Designing a minibinder for a Halobacillus DUF3055 domain-containing protein

Target, the DUF3055 domain-containing protein from Halobacillus: MSDIKVIKDQEEKAPTRFINFSTSGRRFEFAFLKADYFKGDTLVIDLLGNHNFLLNHETLHKKGHLEHVFHINEMQADQLRDCLDEFLY

Starting binder: GVVIRDGYRINVDVEFNPEENRIDRIVAIGRLGDETVTIYAIPRNGEFAIRIIFINLEDEEEESRVVRLIFDEIFLKSGELSLRSHVLN

The predicted pose of the binder on its target:
């Protein structure tokens, strides 16, 4: 009944930001969280799309990646890459 | 309000200060069975001071997944309050 086992209790300060922008007639609202818990990746939360993913500058520029994640064409993905590259930690 | 994501019952409590138009603290809890993940988050300029507590959950992949689900809800609810504040102002 009282067998509560704390497995881990961790504290850190994690850079965060909210970014709103529009490109190719599509609005994006993101939250970014750069926590050591995710090691070298940034947690990107697509607030309008109701999903999240881990990104870094290398995977951001991987051909086809954003096209697949957001179901957009190459031109739209290039515009999105430029915006995200500016704001991603 | 409790949200169900992938079987986890997720509750996010945002302590909002309407006079300062500021979030003072966020307490989020995700539960599945006897497993609990609690996240305390204090927004600061450009970062969150976070504390993550894992109770009865030892699977590293599951830990990462539920932490991402909880942060997804934290940022979604935080963004909702930001939009509501703009309407009130």
């Amino acid at each position: 009944m009282s067998d509560i086992k704390v497995i881990k209790d961790q504290e850190e300060k994690a850079p965060t930001r909210f970014i709103n922008f529009s490109t190719s007639g599509r609005r994006f609202e993101f939250a970014f969280l750069k926590a050591d818990y995710f090691k070298g990746d940034t947690l990107v939360i697509d607030l309008l799309g109701n999903h999240n993913f881990l990104l870094n500058h290398e995977t951001l520029h991987k051909k086809g990646h954003l096209e697949h994640v957001f179901h957009i064409n190459e031109m739209q993905a290039d515009q999105l890459r430029d915006c995200l590259d500016e704001f991603l930690y | 309000g409790v949200v169900i994501r992938d079987g986890y019952r997720i509750n996010v409590d945002v302590e909002f200060n309407p006079e300062e138009n500021r979030i003072d603290r966020i307490v989020a809890i995700g539960r599945l069975g006897d497993e609990t993940v609690t996240i305390y988050a204090i927004p600061r300029n450009g970062e969150f001071a976070i504390r993550i507590i894992f109770i009865n959950l030892e699977d590293e992949e599951e830990e990462s997944r539920v932490v991402r689900l909880i942060f997804d809800e934290i940022f979604l609810k935080s963004g909702e309050l930001s939009l509501r504040s703009h309407v009130l102002n």

All structures and outcomes here come from comparing computer predictions, and none is measured.

The first trial combines F71R and L83Y in the binder's helix, where F71 rests against target L33 and L43, and L83 grazes target E29. Is the predicted effect on affinity enhancing, neutral or detrimental?

Strongly detrimental. The variant has no reliable bound position. Putting a charge against leucines is a likely cause, though the edits are not tested separately.

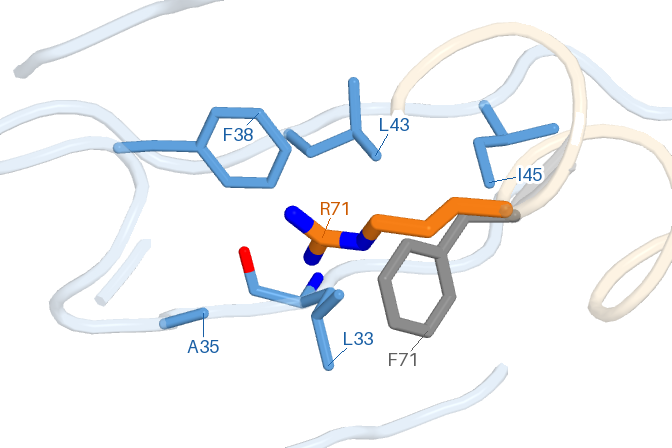
F71R overlaid on the earlier pose near target L33, F38 and L43, with the old side chain gray, the new one orange and target residues blue. Throughout, dashed lines are the polar contacts of just the one model drawn; the description keeps to bonds found in a majority of the models.

Binder R68 lies against target F38 and hydrogen-bonds to target N52, while binder F75 nestles among target T16, F18, A31, L33 and I45. Are R68H and F75D together expected to increase affinity?

No; a large decrease is expected, and the bound arrangement becomes uncertain. Aspartate is probably costly to bury in this mostly nonpolar pocket, and histidine may lack arginine's reach.

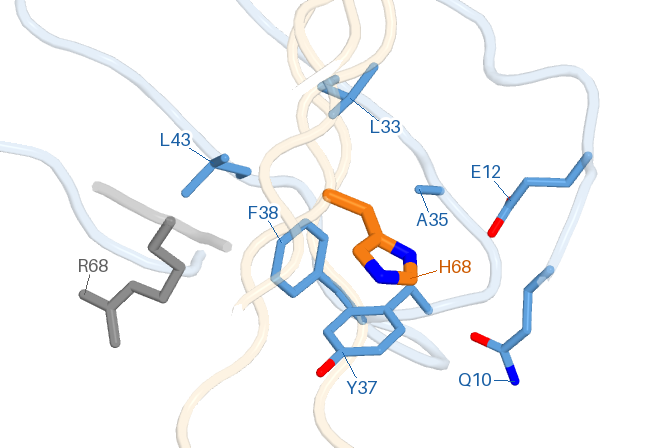
R68H overlaid on the earlier pose, near target Y37, F38 and L43.

Binder F54, in a strand, makes backbone hydrogen bonds with target I7 and K8 and leans on target K8 and Y37. Is the F54V variant predicted to bind more strongly or more weakly than the best design so far?

Much more weakly, with no dependable pose. Valine suits strands well, so the loss probably reflects the missing ring, which can span a lysine's hydrocarbon stem and a tyrosine.

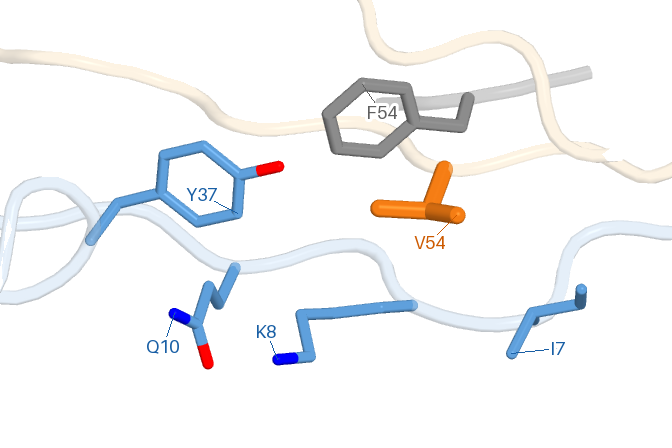
F54V beside target I7, K8, Q10 and Y37.

F75Y adds a hydroxyl to the binder ring seated among target F18, A31, L33 and I45. If we introduce it, should we expect improvement?

No, expect a steep decline. The binder can no longer be placed with confidence, suggesting that the pocket lacks either room or a hydrogen-bond partner for the hydroxyl.

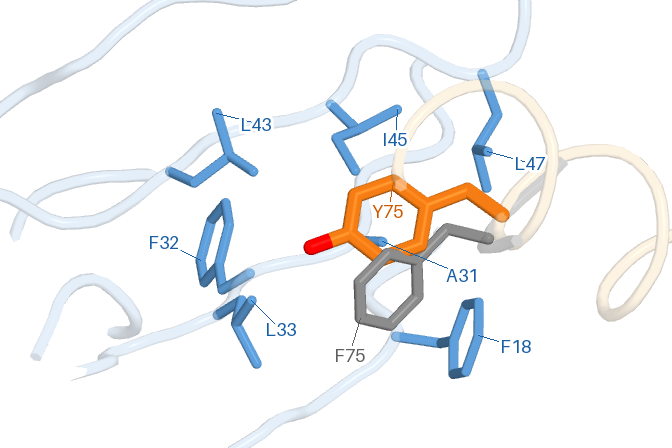
F75Y overlaid on the earlier pose, among target F18, A31, L33 and I45.

Binder L57 sits in a loop and only brushes target I7. Put plainly, does L57V help or harm predicted binding?

Neither, really, so the starting design stays. Valine is just as peripheral. Elsewhere, binder R68 meets target L54 and binder D72 meets target N52, without evident benefit.

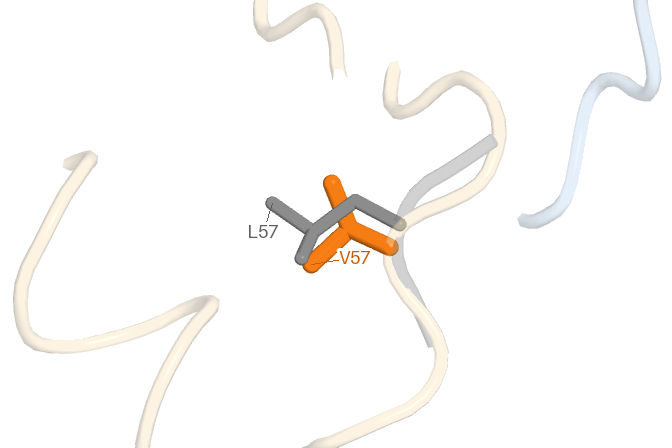
L57V, with no target residue close enough to be drawn.

R68M and F75M replace the binder helix residues that touch target F38 and N52 and fill the pocket around target A31. How should we classify their predicted effect on affinity?

As severely detrimental, leaving no trustworthy pose. Nonpolar character alone seems insufficient: methionine has neither arginine's hydrogen-bond donors nor phenylalanine's flat, rigid shape, and either loss could matter.

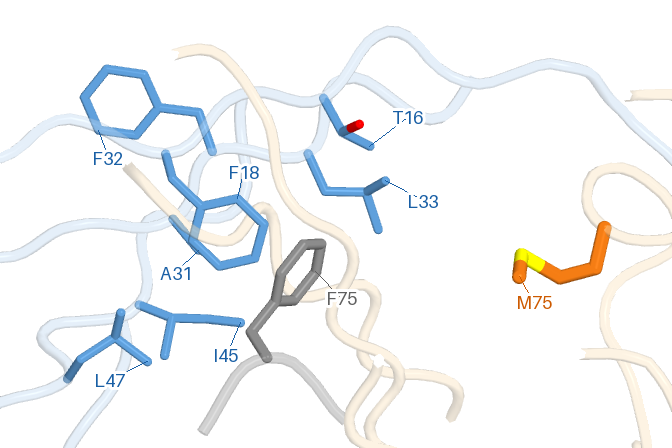
F75M overlaid on the earlier pose, among target F18, A31, L33 and I45.

Binder strand residue I55 touches target I4 and V6, while L88, near the end of the binder's helix, has no lasting target contact. Are I55W and L88F expected to raise affinity?

Yes, an increase is expected, and both edits carry forward. Binder W55 keeps the same partners, and F88 reaches target T16 and F18. Binder D72 gains a hydrogen bond to target N52, while binder E58 loses its salt bridge to target K5. The larger rings plausibly cover more surface, but this trial cannot divide the credit.

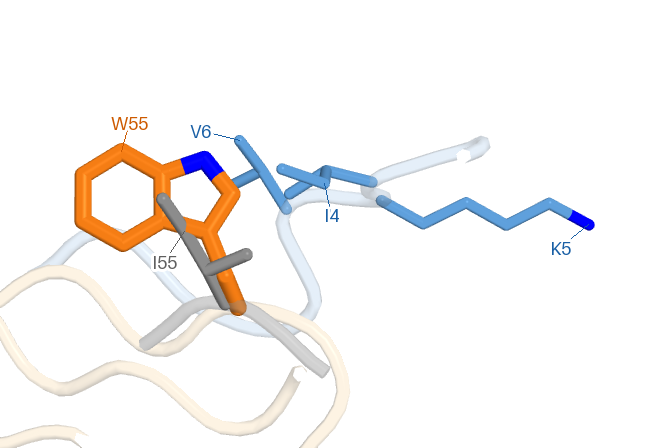
I55W beside target I4, K5 and V6.

In the binder's strand, I53 contacts target V6 and D9, and F54 contacts target I7, K8 and Y37. If we introduce I53E and F54E, should the binder improve?

No, expect a sharp decline, with no convincing complex. The glutamates probably sacrifice nonpolar contact along the paired strands, and target D9 may repel the one at position 53.

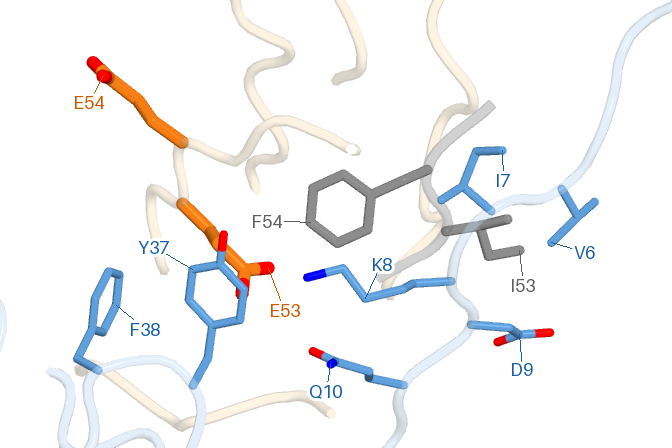
I53E and F54E overlaid on the earlier pose, near target V6, K8, D9 and Y37.

Binder helix residue D72 touches and hydrogen-bonds to target N52. Does D72Q help or harm modelled binding?

It helps greatly and is kept. Glutamine still bonds to target N52, adds hydrogen bonds to the backbone of target N50 and N52, and fits against target I45 and H51. Its longer, neutral side chain can donate hydrogen bonds as well as accept them, which likely suits this stretch of backbone.

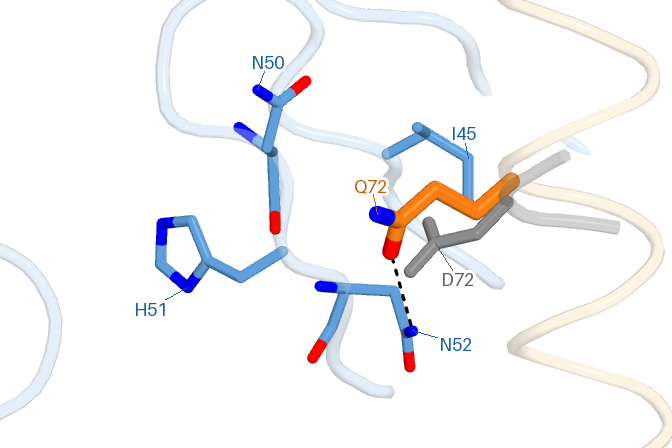
D72Q beside target I45, N50, H51 and N52.

Q72N shortens that glutamine, and A49L enlarges a binder strand residue that skims target E12 and K13. Is this variant predicted to be a stronger or weaker binder than the best design so far?

Neither; it is about on par and is not adopted. Binder L49 remains marginal, while N72 touches target I45 and hydrogen-bonds to target N50 and N52. The neutral amide may therefore matter more than its length.

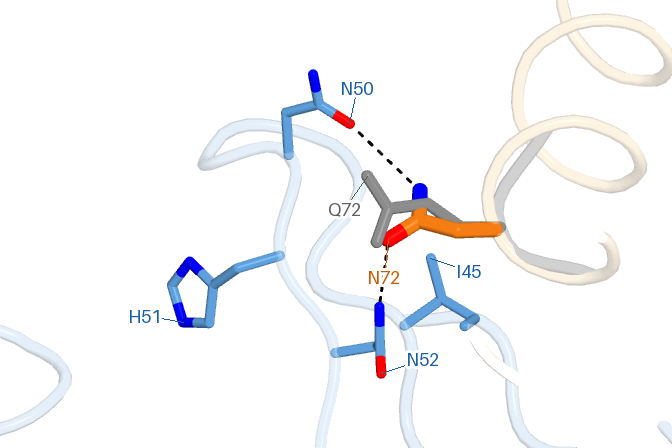
Q72N beside target I45, N50, H51 and N52.

Binder strand residue I50 pairs with the backbone of target E12 and rests against it, while binder loop residue N56 hydrogen-bonds to the backbone of target K5. Should we expect improvement from I50V with N56V?

No, expect a large decline and a poorly defined complex. Valine cannot supply asparagine's side-chain hydrogen bond, which may secure the end of the strand pairing. Trimming position 50 could also loosen the fit.

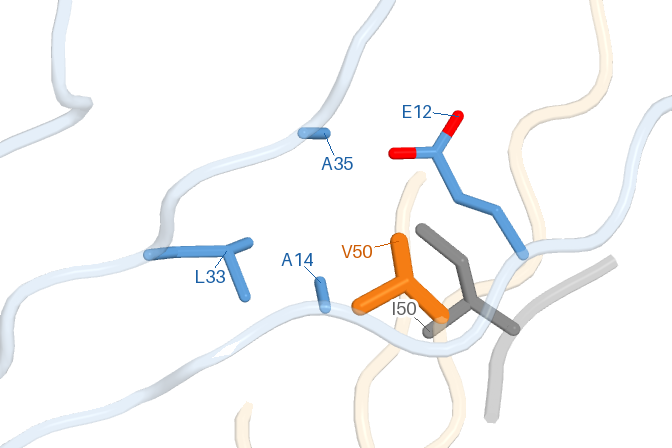
I50V near target E12, A14, L33 and A35.

Binder helix residue L69 makes only glancing contact with target N52. Does L69I help or harm predicted binding?

It harms it badly, and no reliable pose emerges. The contacts do not explain this. Isoleucine branches closer to the backbone and might disturb the helix or the binder's own core.

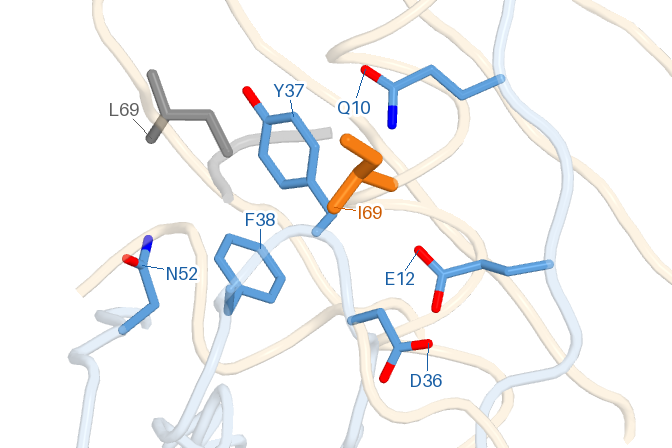
L69I overlaid on the earlier pose, with target Y37, F38 and N52.

L57W alters the binder loop residue that brushes target I7, and G79K alters a binder helix residue that scarcely reaches target F18. Is their computed effect on affinity enhancing, neutral or detrimental?

Enhancing, and both are retained. Binder K79 forms a salt bridge with target E29 and lies along target L47, while binder W57 stays peripheral. Binder E63 settles against target K8, though the binder's E58 and S64 lose contacts with target I7 and Y37, respectively. Lysine's charged tip and nonpolar stem offer a plausible explanation, but that edit is not isolated.

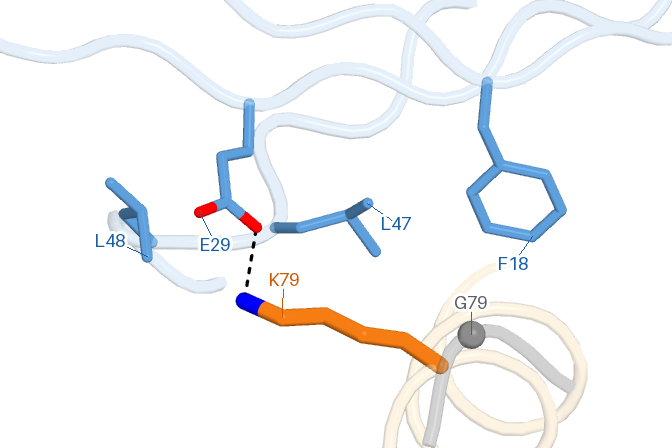
G79K near target F18, E29, L47 and L48.

Binder W57 just grazes target I7, and binder helix residue R84 has no consistent target partner. Are W57L and R84L expected to increase affinity?

No; little change is expected, and neither is kept. Binder L57 remains peripheral, and L84 meets target F18. Among other shifts, binder R51 loses its salt bridge to target E11, so gains and losses may cancel.

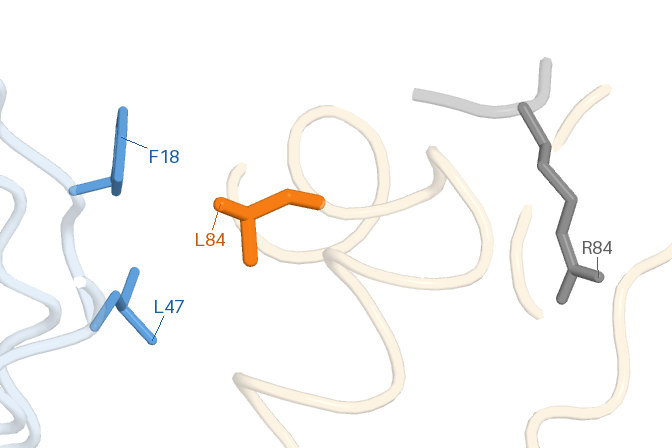
R84L near target F18 and L47, with the earlier binder overlaid on the new pose.

W55I restores the binder's original residue where tryptophan covers target I4 and V6. Is predicted binding stronger or weaker than for the best design so far?

About equal, so tryptophan stays. Isoleucine contacts target I4 but no longer V6. The large ring seems dispensable, hinting that L88F contributed more to their earlier joint gain.

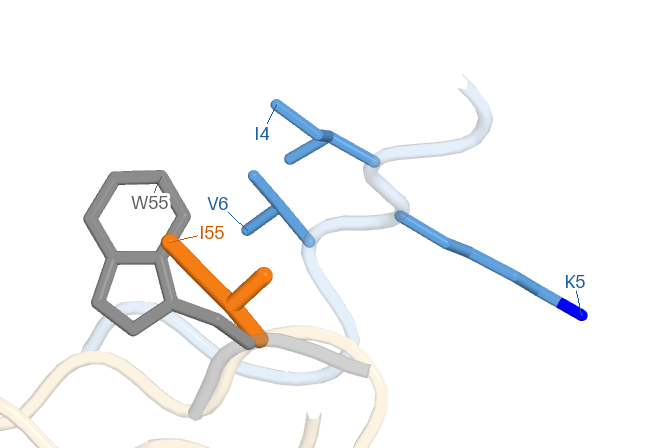
W55I beside target I4, K5 and V6.

Binder A49 lies at the fringe of target E12 and K13. If we introduce A49E, should we expect improvement?

No, expect no meaningful change; alanine stays. Glutamate touches target K13 without forming a salt bridge. As with leucine, the extra length seems to find little useful contact.

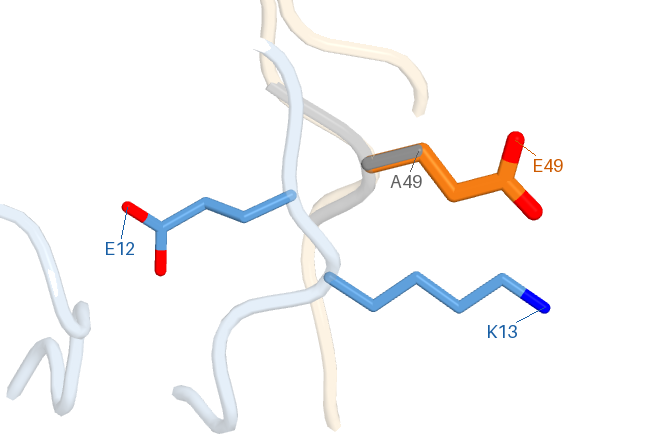
A49E beside target E12 and K13.

The best design overall carries I55W, L57W, D72Q, G79K and L88F. It is predicted to bind far better than the start, with a confidently modelled interface.

Final binder: GVVIRDGYRINVDVEFNPEENRIDRIVAIGRLGDETVTIYAIPRNGEFAIRIIFWNWEDEEEESRVVRLIFQEIFLKSKELSLRSHVFN

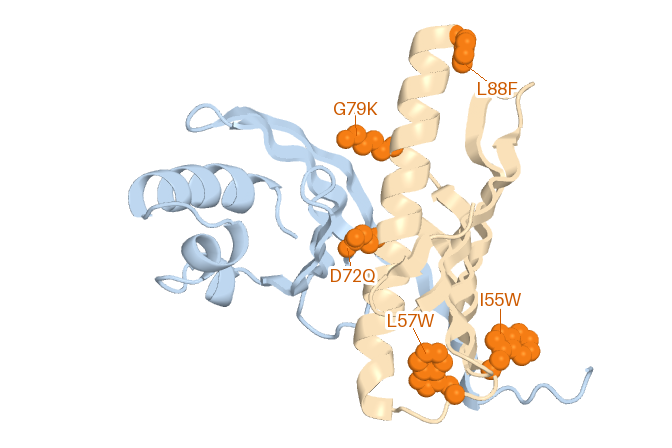
The final complex, with the target pale blue, the binder pale orange and side chains that differ from the start as orange spheres.

The predictions favor a binder whose residues 46 to 56 pair backbone to backbone with the target's K5 to T16 stretch. Along it, they favor an aromatic binder F54 against target K8 and Y37. Binder I50, I53 and N56 are best preserved, although the evidence comes from paired edits.

On the binder's helix, they favor F71 and F75 against the nonpolar patch around target L33, R68 reaching target F38 and N52, and a neutral amide at position 72 beside target N50 and N52. Binder K79 near target E29 probably helps, as may binder F88, though its contacts do not persist in the final model. Binder positions 49, 55, 57 and 84 appear tolerant of the changes tried. The predictions argue against charged or polar groups in the nonpolar patch, shrinking binder F54 to valine, and isoleucine at binder position 69.